# Designing a minibinder against an Emticicia 4'-phosphopantetheinyl transferase domain

The starting design was a 69-residue minibinder with three helices. It lay against a 4'-phosphopantetheinyl transferase domain-containing protein from Emticicia, of which the sequence below may be a single domain.

Target sequence: MPIILEKKYENDISLAVWQITESHDELQAMLPSEILTDAELASISHPQKQVEFFCSRLVIKYLANSLGIKYLGVKKDEHGKPYLVGSNWQMSITHTSNYVAAVMHPSEALGMDMEKPSEKLKRIAHKFLSESERINAEGDIEKLCIYWSAKEALYKLYGKRKVIFNENLHVFPFQKEQKKITGKLTINELDEKYSIYIEKIDGYILVVTGK

Starting design: MTEEERAILDAFYEQYQAAIEASDGSKEAVEAIHNEYQDLVDEAFLDSSIVIDWRAFADNYDGGYYVNQ

Predicted starting complex, target first:
């Protein structure tokens, strides 16, 4: 099975990561009918994008079932944030060309992002980092990636627009080997700290955040 | 986001879709196209406060480019 990581964090966030190894034909042959007949699939014409969609629904269904949630499908809210049909469980998803991942929590909003470290983050670091965060990053590309992914995950957790990354999203100083760090949202009336969990998978950094 | 900024993103999305359709569909080709369009949005919005994660924007594009920005 292409589940390569399955984890429960101390704040009751459950994570599953699926490695995309299947071809389009292999997936079509083995998928349950409710995924193959999903209305969202009709709008996806490119085979590689369909593979990503299939695997994203498989990992969501897997994780939901493992938590005792009956899978009834996924829809998107008015902001484009996905939610489980018929459940109050909170969810976030992310994917790359090689991985799909899902996180769930019974009641609290959460966010997740998966990225590969890149020199390109240096050029825009001033847009998403405060001065003190830039100093702590020390120009280290892995630290920059952790900062970026953590702020993307916090943004997804917040779920609304008009967020200024270097003003409203904060990541407390950290060493790049840490597996748990702290972030903060400061926007409108919200001023809240969040746990940020870091996983490293085949050169990718996966970040999970929640209360 | 202004109407002008939205129009830039919409134009990039149209070009991105065409590039994906013209590709051989491999993971490597799709990833290279994502990286190319990340570079384009980084350049287009370099002097503004707007921060775009292209993969997230494109994956949630259905008039709702919001999900991650």
């Amino acid at each position: 099975m292409p589940i390569i990581l399955e984890k429960k964090y101390e704040n009751d966030i459950s994570l599953a990561v699926w490695q995309i190894t299947e071809s389009h034909d292999e997936l079509q042959a083995m998928l349950p009918s409710e995924i193959l007949t999903d209305a969202e699939l009709a709008s996806i014409s490119h085979p590689q994008k369909q593979v990503e969609f299939f695997c994203s629904r498989l990992v969501i269904k897997y994780l939901a079932n493992s938590l005792g949630i009956k899978y009834l499908g996924v829809k998107k809210d008015e902001h484009g944030k996905p939610y489980l049909v018929g459940s109050n469980w909170q969810m976030s998803i992310t994917h790359t060309s090689n991985y799909v991942a899902a996180v769930m929590h019974p009641s609290e909003a959460l966010g997740m992002d998966m990225e590969k470290p890149s020199e390109k983050l240096k050029r825009i670091a001033h847009k998403f980092l405060s001065e003190s965060e830039r100093i702590n990053a020390e120009g280290d590309i892995e630290k920059l990636c952790i900062y970026w992914s953590a702020k993307e995950a916090l943004y997804k957790l917040y779920g609304k627009r008009k967020v200024i990354f270097n003003e409203n999203l904060h990541v407390f100083p950290f060493q790049k080997e840490q597996k748990k760090i702290t972030g903060k949202l400061t926007i409108n009336e919200l001023d809240e700290k969040y746990s940020i969990y870091i996983e490293k998978i085949d050169g990718y950094i996966l970040v999970v955040t929640g209360k | 986001m202004t109407e002008e900024e939205r129009a830039i993103l919409d134009a990039f999305y149209e070009q991105y879709q065409a590039a994906i359709e013209a590709s051989d569909g491999s993971k490597e080709a799709v990833e290279a196209i994502h990286n190319e369009y990340q570079d384009l949005v980084d350049e287009a919005f370099l002097d503004s406060s707007i921060v775009i994660d292209w993969r997230a924007f494109a994956d949630n594009y259905d008039g709702g480019y919001y999900v991650n920005q």

The binder's first helix met target S45 and H46, and its second ran from target S97 to the basic residues K120, R123 and K127. The following loop lay over target W148 and E152, the third helix reached target K49 and H95, and the tail rested on target Y155 and F165.

All structures here were predicted, and each outcome came from scoring a modelled interface, not from measurement. Each mutant was built on the best design so far, called the reference, and compared with it.

## 1. K to H at position 27, D to A at position 59

Binder K27, in the second helix, lay against target I20 and hydrogen-bonded to its backbone. Binder D59, in the third helix, formed a salt bridge with target K49 and a hydrogen bond with target H95.

The mutant was far inferior by the score and could not be placed reliably. Histidine may have lacked lysine's reach, and alanine could supply neither of the carboxylate's bonds.

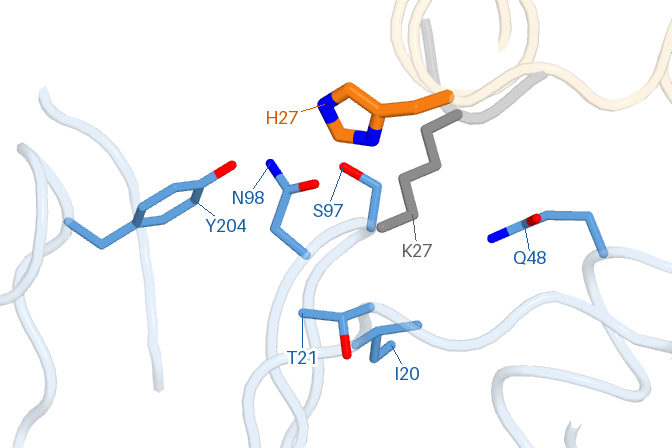
K to H at position 27, overlaid on the reference pose, with the old side chain gray, the new one orange and target residues including I20, S97 and N98 blue. Throughout, dashed lines are the polar contacts of just the one model drawn; some don't hold up in repeat predictions, and the text doesn't count them.

## 2. V to W at position 51, Q to Y at position 69

Binder V51, in the loop after the second helix, nestled against target K127 and W148. The binder's last residue, Q69, rested on target Y155 and F165.

By the score, this pair was greatly inferior, and no dependable binding mode emerged. Either aromatic ring may have been too bulky for its site.

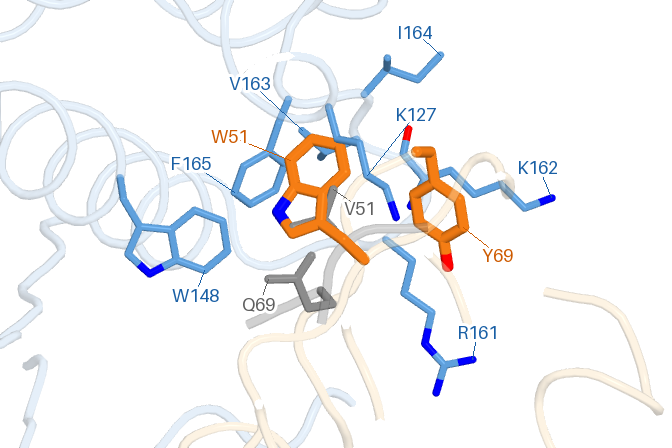
V to W at position 51 and Q to Y at position 69, overlaid on the reference pose near target K127, W148 and F165.

## 3. Q to N at position 17, V to I at position 51

Binder Q17, in the first helix, had no lasting contact with the target, while V51 sat against target K127 and W148.

This mutant was superior by the score and became the reference, carrying both replacements forward. Binder I51 kept valine's partners and added target F128, whereas N17 stayed out of the interface. Isoleucine's extra carbon probably filled the aromatic patch better, though it was not tested alone. Elsewhere, binder K27 gained a hydrogen bond to target N98, binder I20 lost one to target H46, and binder D53 was no longer close to the like-charged target D113.

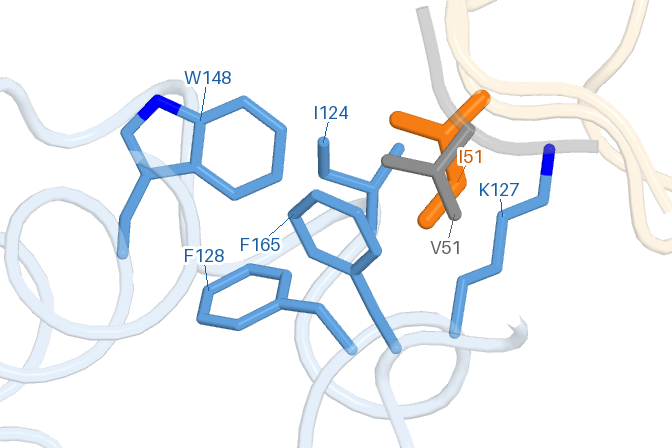
V to I at position 51, among target I124, K127, F128, W148 and F165.

## 4. G to R at position 25, F to H at position 45

Binder G25, in the loop between the first two helices, grazed target H46 and Q48. Binder F45, ending the second helix, hydrogen-bonded through its backbone to target K127.

The result was much inferior by the score, with no trustworthy placement. The contacts did not explain this; perhaps the binder's own shape depended on glycine's flexibility or phenylalanine's packing.

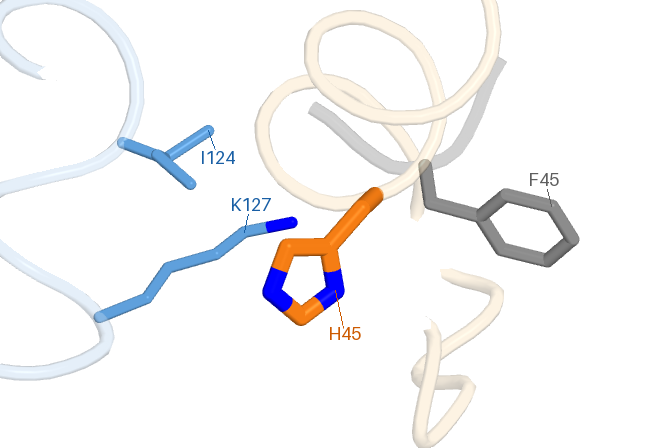
F to H at position 45, overlaid on the reference pose beside target I124 and K127.

## 5. L to F at position 46, I to A at position 51

In the loop after the second helix, binder L46 leaned on target R123, and I51 on target K127, F128 and W148.

The score marked this mutant as far inferior, and its position on the target was uncertain. Alanine likely left the aromatic patch underfilled, although the larger ring at position 46 could also have disturbed the loop.

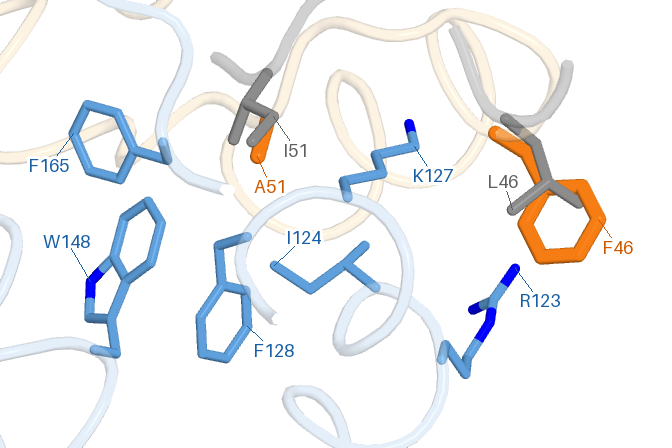
L to F at position 46 and I to A at position 51, with target R123, K127, F128 and W148.

## 6. V to W at position 30, F to W at position 45

In the second helix, binder V30 only brushed target H46, and the backbone of F45 bonded to target K127.

With both tryptophans, the design was markedly inferior by the score and had no convincing pose. The large rings may have crowded the interface or the binder's own helices.

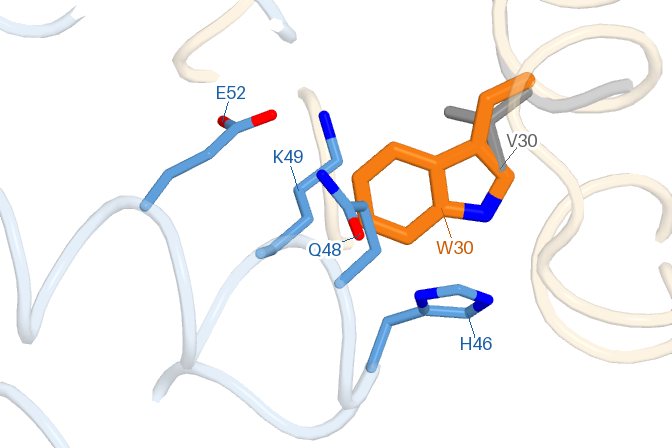
V to W at position 30, overlaid on the reference pose near target H46, Q48, K49 and E52.

## 7. D to Q at position 39, F to D at position 45

Binder D39, in the second helix, formed a salt bridge with target K120. Binder F45 offered its backbone to target K127.

This combination proved far inferior by the score, leaving no reliable contacts to inspect. Glutamine removed the charge facing target K120, while aspartate put a charge where the binder may have needed a hydrophobic group.

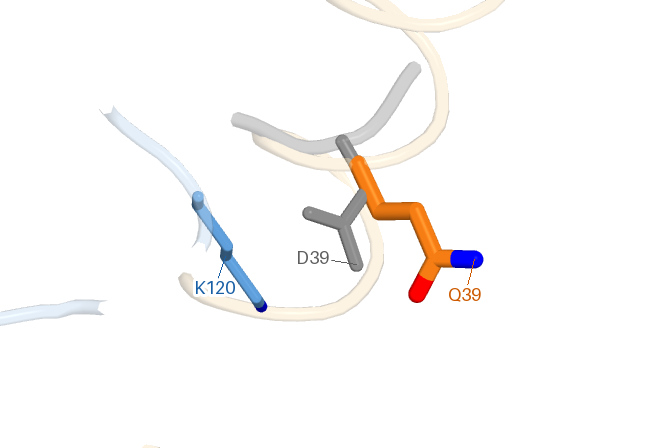
D to Q at position 39, overlaid on the reference pose beside target K120.

## 8. E to R at position 31, D to T at position 59

Binder E31, in the second helix, hydrogen-bonded to target S97. Binder D59 paired with target K49 and bonded to H95, while lying near the target's acidic E52.

The mutant was inferior by the score. Binder R31 merely skimmed target S97 and N98, and T59 kept a hydrogen bond to target H95 but had no salt bridge. Either lost interaction could have accounted for the decline.

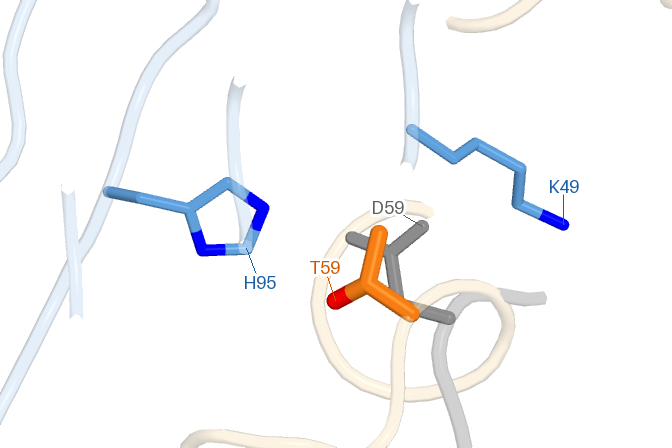
D to T at position 59, with target K49 and H95.

## 9. E to Y at position 31, I to E at position 51

Binder E31 bonded to target S97, and I51 was tucked against target K127, F128 and W148.

Against the reference, this design was greatly inferior by the score, and its placement was doubtful. Burying a carboxylate among aromatic rings is costly and was a likely cause, though tyrosine at position 31 may have contributed.

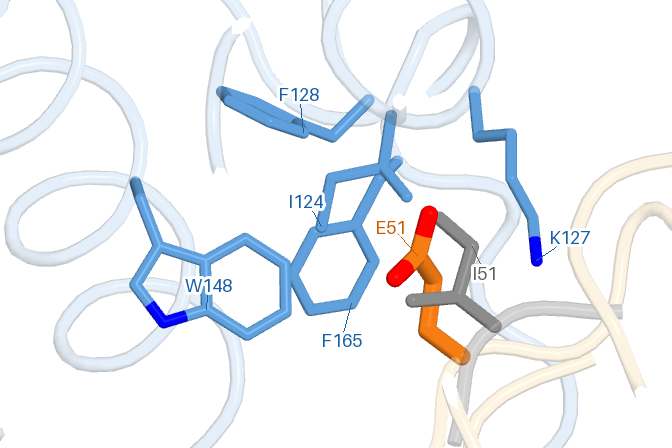
I to E at position 51, with target K127, F128, W148 and F165.

## 10. Y to H at position 13, D to N at position 42

Binder Y13, in the first helix, made no consistent target contact. Binder D42, in the second, lightly touched target I124.

Superior by the score, this mutant became the reference, and both replacements were kept. Binder N42 settled against target I124, while H13 remained off the interface. Binder E43 packed closer to target R123, and D59 to target K49 and H95, although binder R55 lost a salt bridge to target E52 and binder N60 a hydrogen bond to target K76. A neutral amide plausibly suited a hydrophobic neighbour better than a charge did, but an indirect effect of H13 could not be excluded.

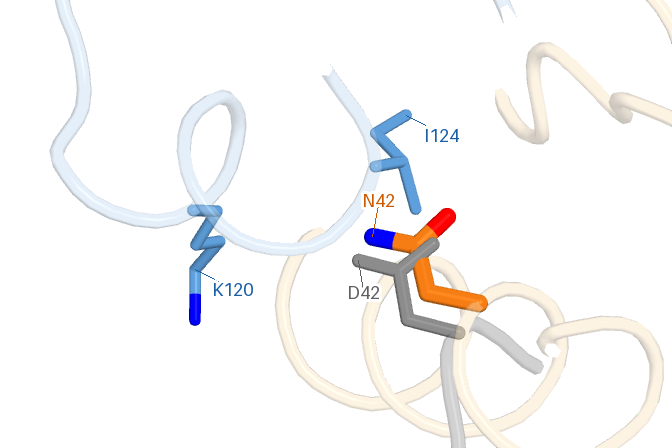
D to N at position 42, with target K120 and I124.

## 11. E to D at position 21, I to V at position 50

Binder E21, in the first helix, grazed target S45. The binder's loop residue I50 hydrogen-bonded through its backbone to target K127.

The two designs were about level by the score, so the reference stayed. Binder D21 brushed target S45 and H46, and V50 kept the backbone bond, though binder D59 and Y61 lost some contact. These conservative replacements probably mattered little because neither side chain gripped the target.

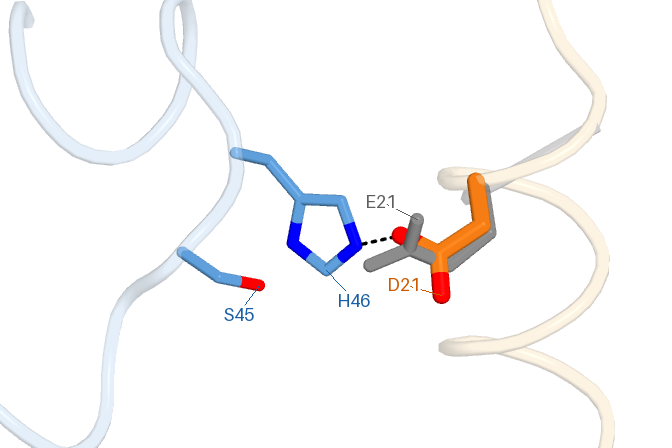
E to D at position 21, with target S45 and H46.

## 12. D to M at position 53, D to W at position 59

The binder's loop residue D53 lay against target E152, also near the acidic D113 and E115. Binder D59 held target K49 and H95.

The mutant came out far inferior by the score, without a credible pose. Any relief of repulsion at position 53 may have been outweighed by the added bulk and lost charge at position 59.

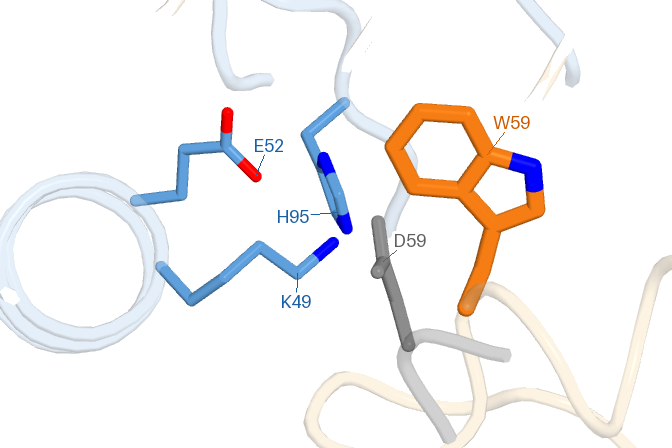
D to W at position 59, with target K49, E52 and H95.

## 13. I to Y at position 51, G to S at position 64

In this reference, binder I51 contacted target K127, F128, W148 and F165. Binder G64, in the tail, skimmed target H79 and G80.

By the score the result was much inferior, and the complex was too uncertain to interpret. Tyrosine may have overfilled the aromatic patch, or serine may have restricted a bend in the tail.

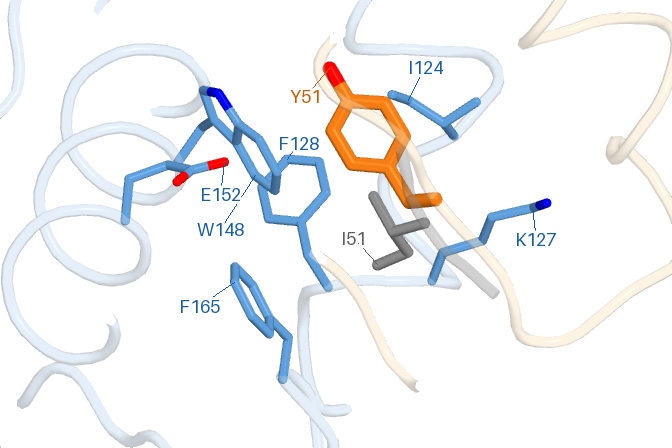
I to Y at position 51, with target F128, W148, E152 and F165.

## 14. D to T at position 39, D to Q at position 59

Both binder aspartates formed salt bridges, D39 with target K120 and D59 with target K49. The latter also bonded to target H95.

Replacing them gave a design inferior by the score. Binder T39 hardly reached target K120, and Q59 hydrogen-bonded to target E52 and H95, while binder Y61 lost its bonds to those same residues. Neutral hydrogen bonds apparently did not make up for the charge pairs.

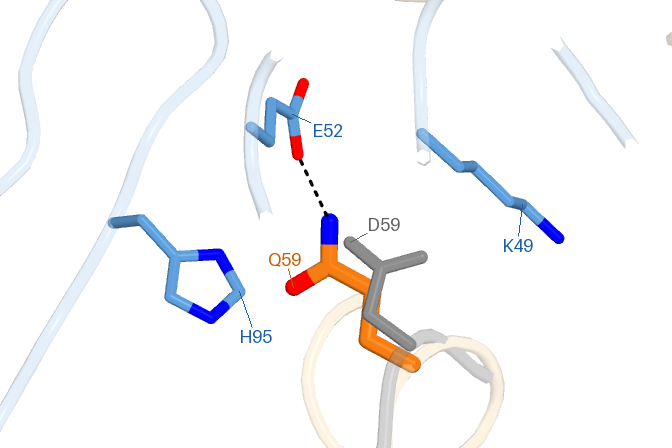
D to Q at position 59, with target K49, E52 and H95.

## 15. I to L at position 50, I to Q at position 51

Binder I50 made a backbone hydrogen bond to target K127, and I51 fitted among target K127, F128, W148 and F165.

This mutant was inferior by a wide margin in the score. Binder L50 preserved the backbone bond, but Q51 retained only target W148, and binder Y61 and D62 each lost a hydrogen bond to target H95. The contacts pointed to the polar amide at position 51 as the likelier cause.

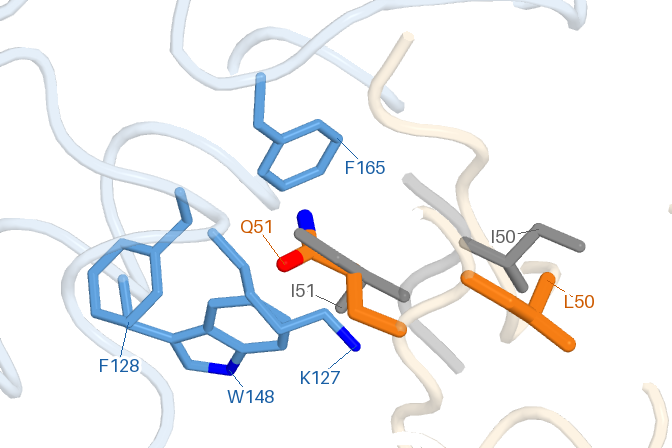
I to L at position 50 and I to Q at position 51, with target K127, F128, W148 and F165.

## 16. E to Q at position 43, S to T at position 49

Binder E43, in the second helix, lay along target R123 in a salt bridge. The binder's loop residue S49 made glancing contact with target K127.

The score placed this pair as inferior. Binder Q43 made only a hydrogen bond to target R123, and T49 stayed marginal. Losing the charge pair probably mattered most, even though binder R55 regained its salt bridge with target E52.

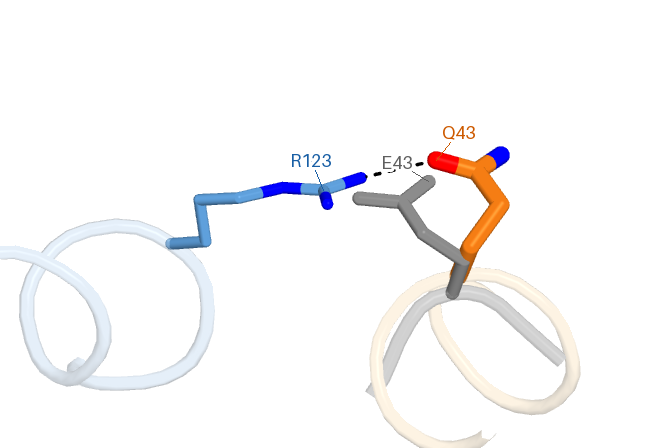
E to Q at position 43, with target R123.

## 17. I to R at position 50, Q to K at position 69

Binder I50 bonded through its backbone to target K127, and Q69 rested on target I164.

The mutant was inferior by the score. Binder R50 kept the backbone bond, but K69 scarcely met target I164, and binder E43 and L46 no longer packed against target R123. The added positive charges may have been unwelcome near the target's basic residues.

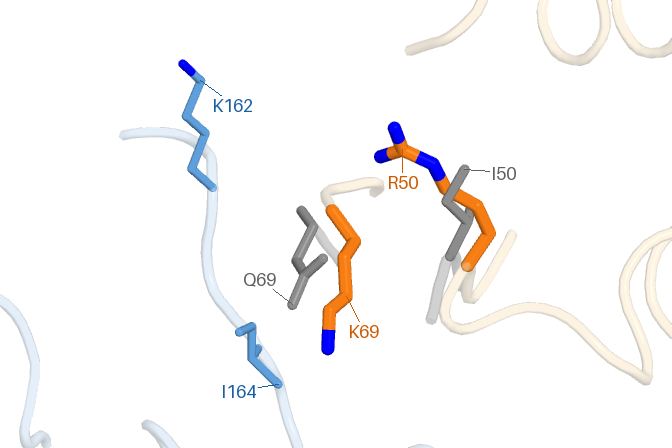
I to R at position 50 and Q to K at position 69, with target K162 and I164.

## The best design

Mutant 10 was the best overall, far superior to the start by the score, with a moderately confident predicted interface. It carried Y to H at position 13, Q to N at position 17, D to N at position 42 and V to I at position 51.

Final design: MTEEERAILDAFHEQYNAAIEASDGSKEAVEAIHNEYQDLVNEAFLDSSIIIDWRAFADNYDGGYYVNQ

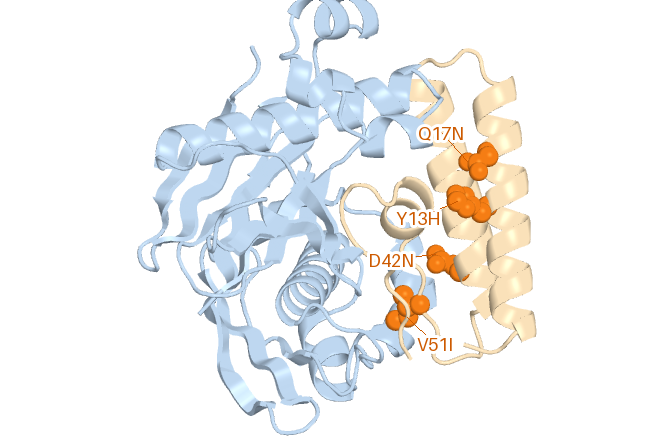
The final complex, with the target pale blue, the binder pale orange and side chains that differed from the start as orange spheres.

## What the predictions favored

The predictions favored a medium-sized, branched hydrophobic residue at binder position 51, with isoleucine fitting against target K127, F128, W148 and F165. Around it they favored acidic residues at binder positions 39, 43 and 59, facing target K120, R123 and K49, and a neutral amide at position 42 beside target I124. The backbones of binder F45, S48 and I50 held target K127, while binder Y61 and D62, never varied, engaged target H95.

Because replacements came in pairs, these single-position preferences remained inferences. The predictions argued against tiny, aromatic, polar or charged residues at position 51, against neutralizing the salt-bridging acids, and against replacing binder F45 or adding positive charge near the target's basic surface.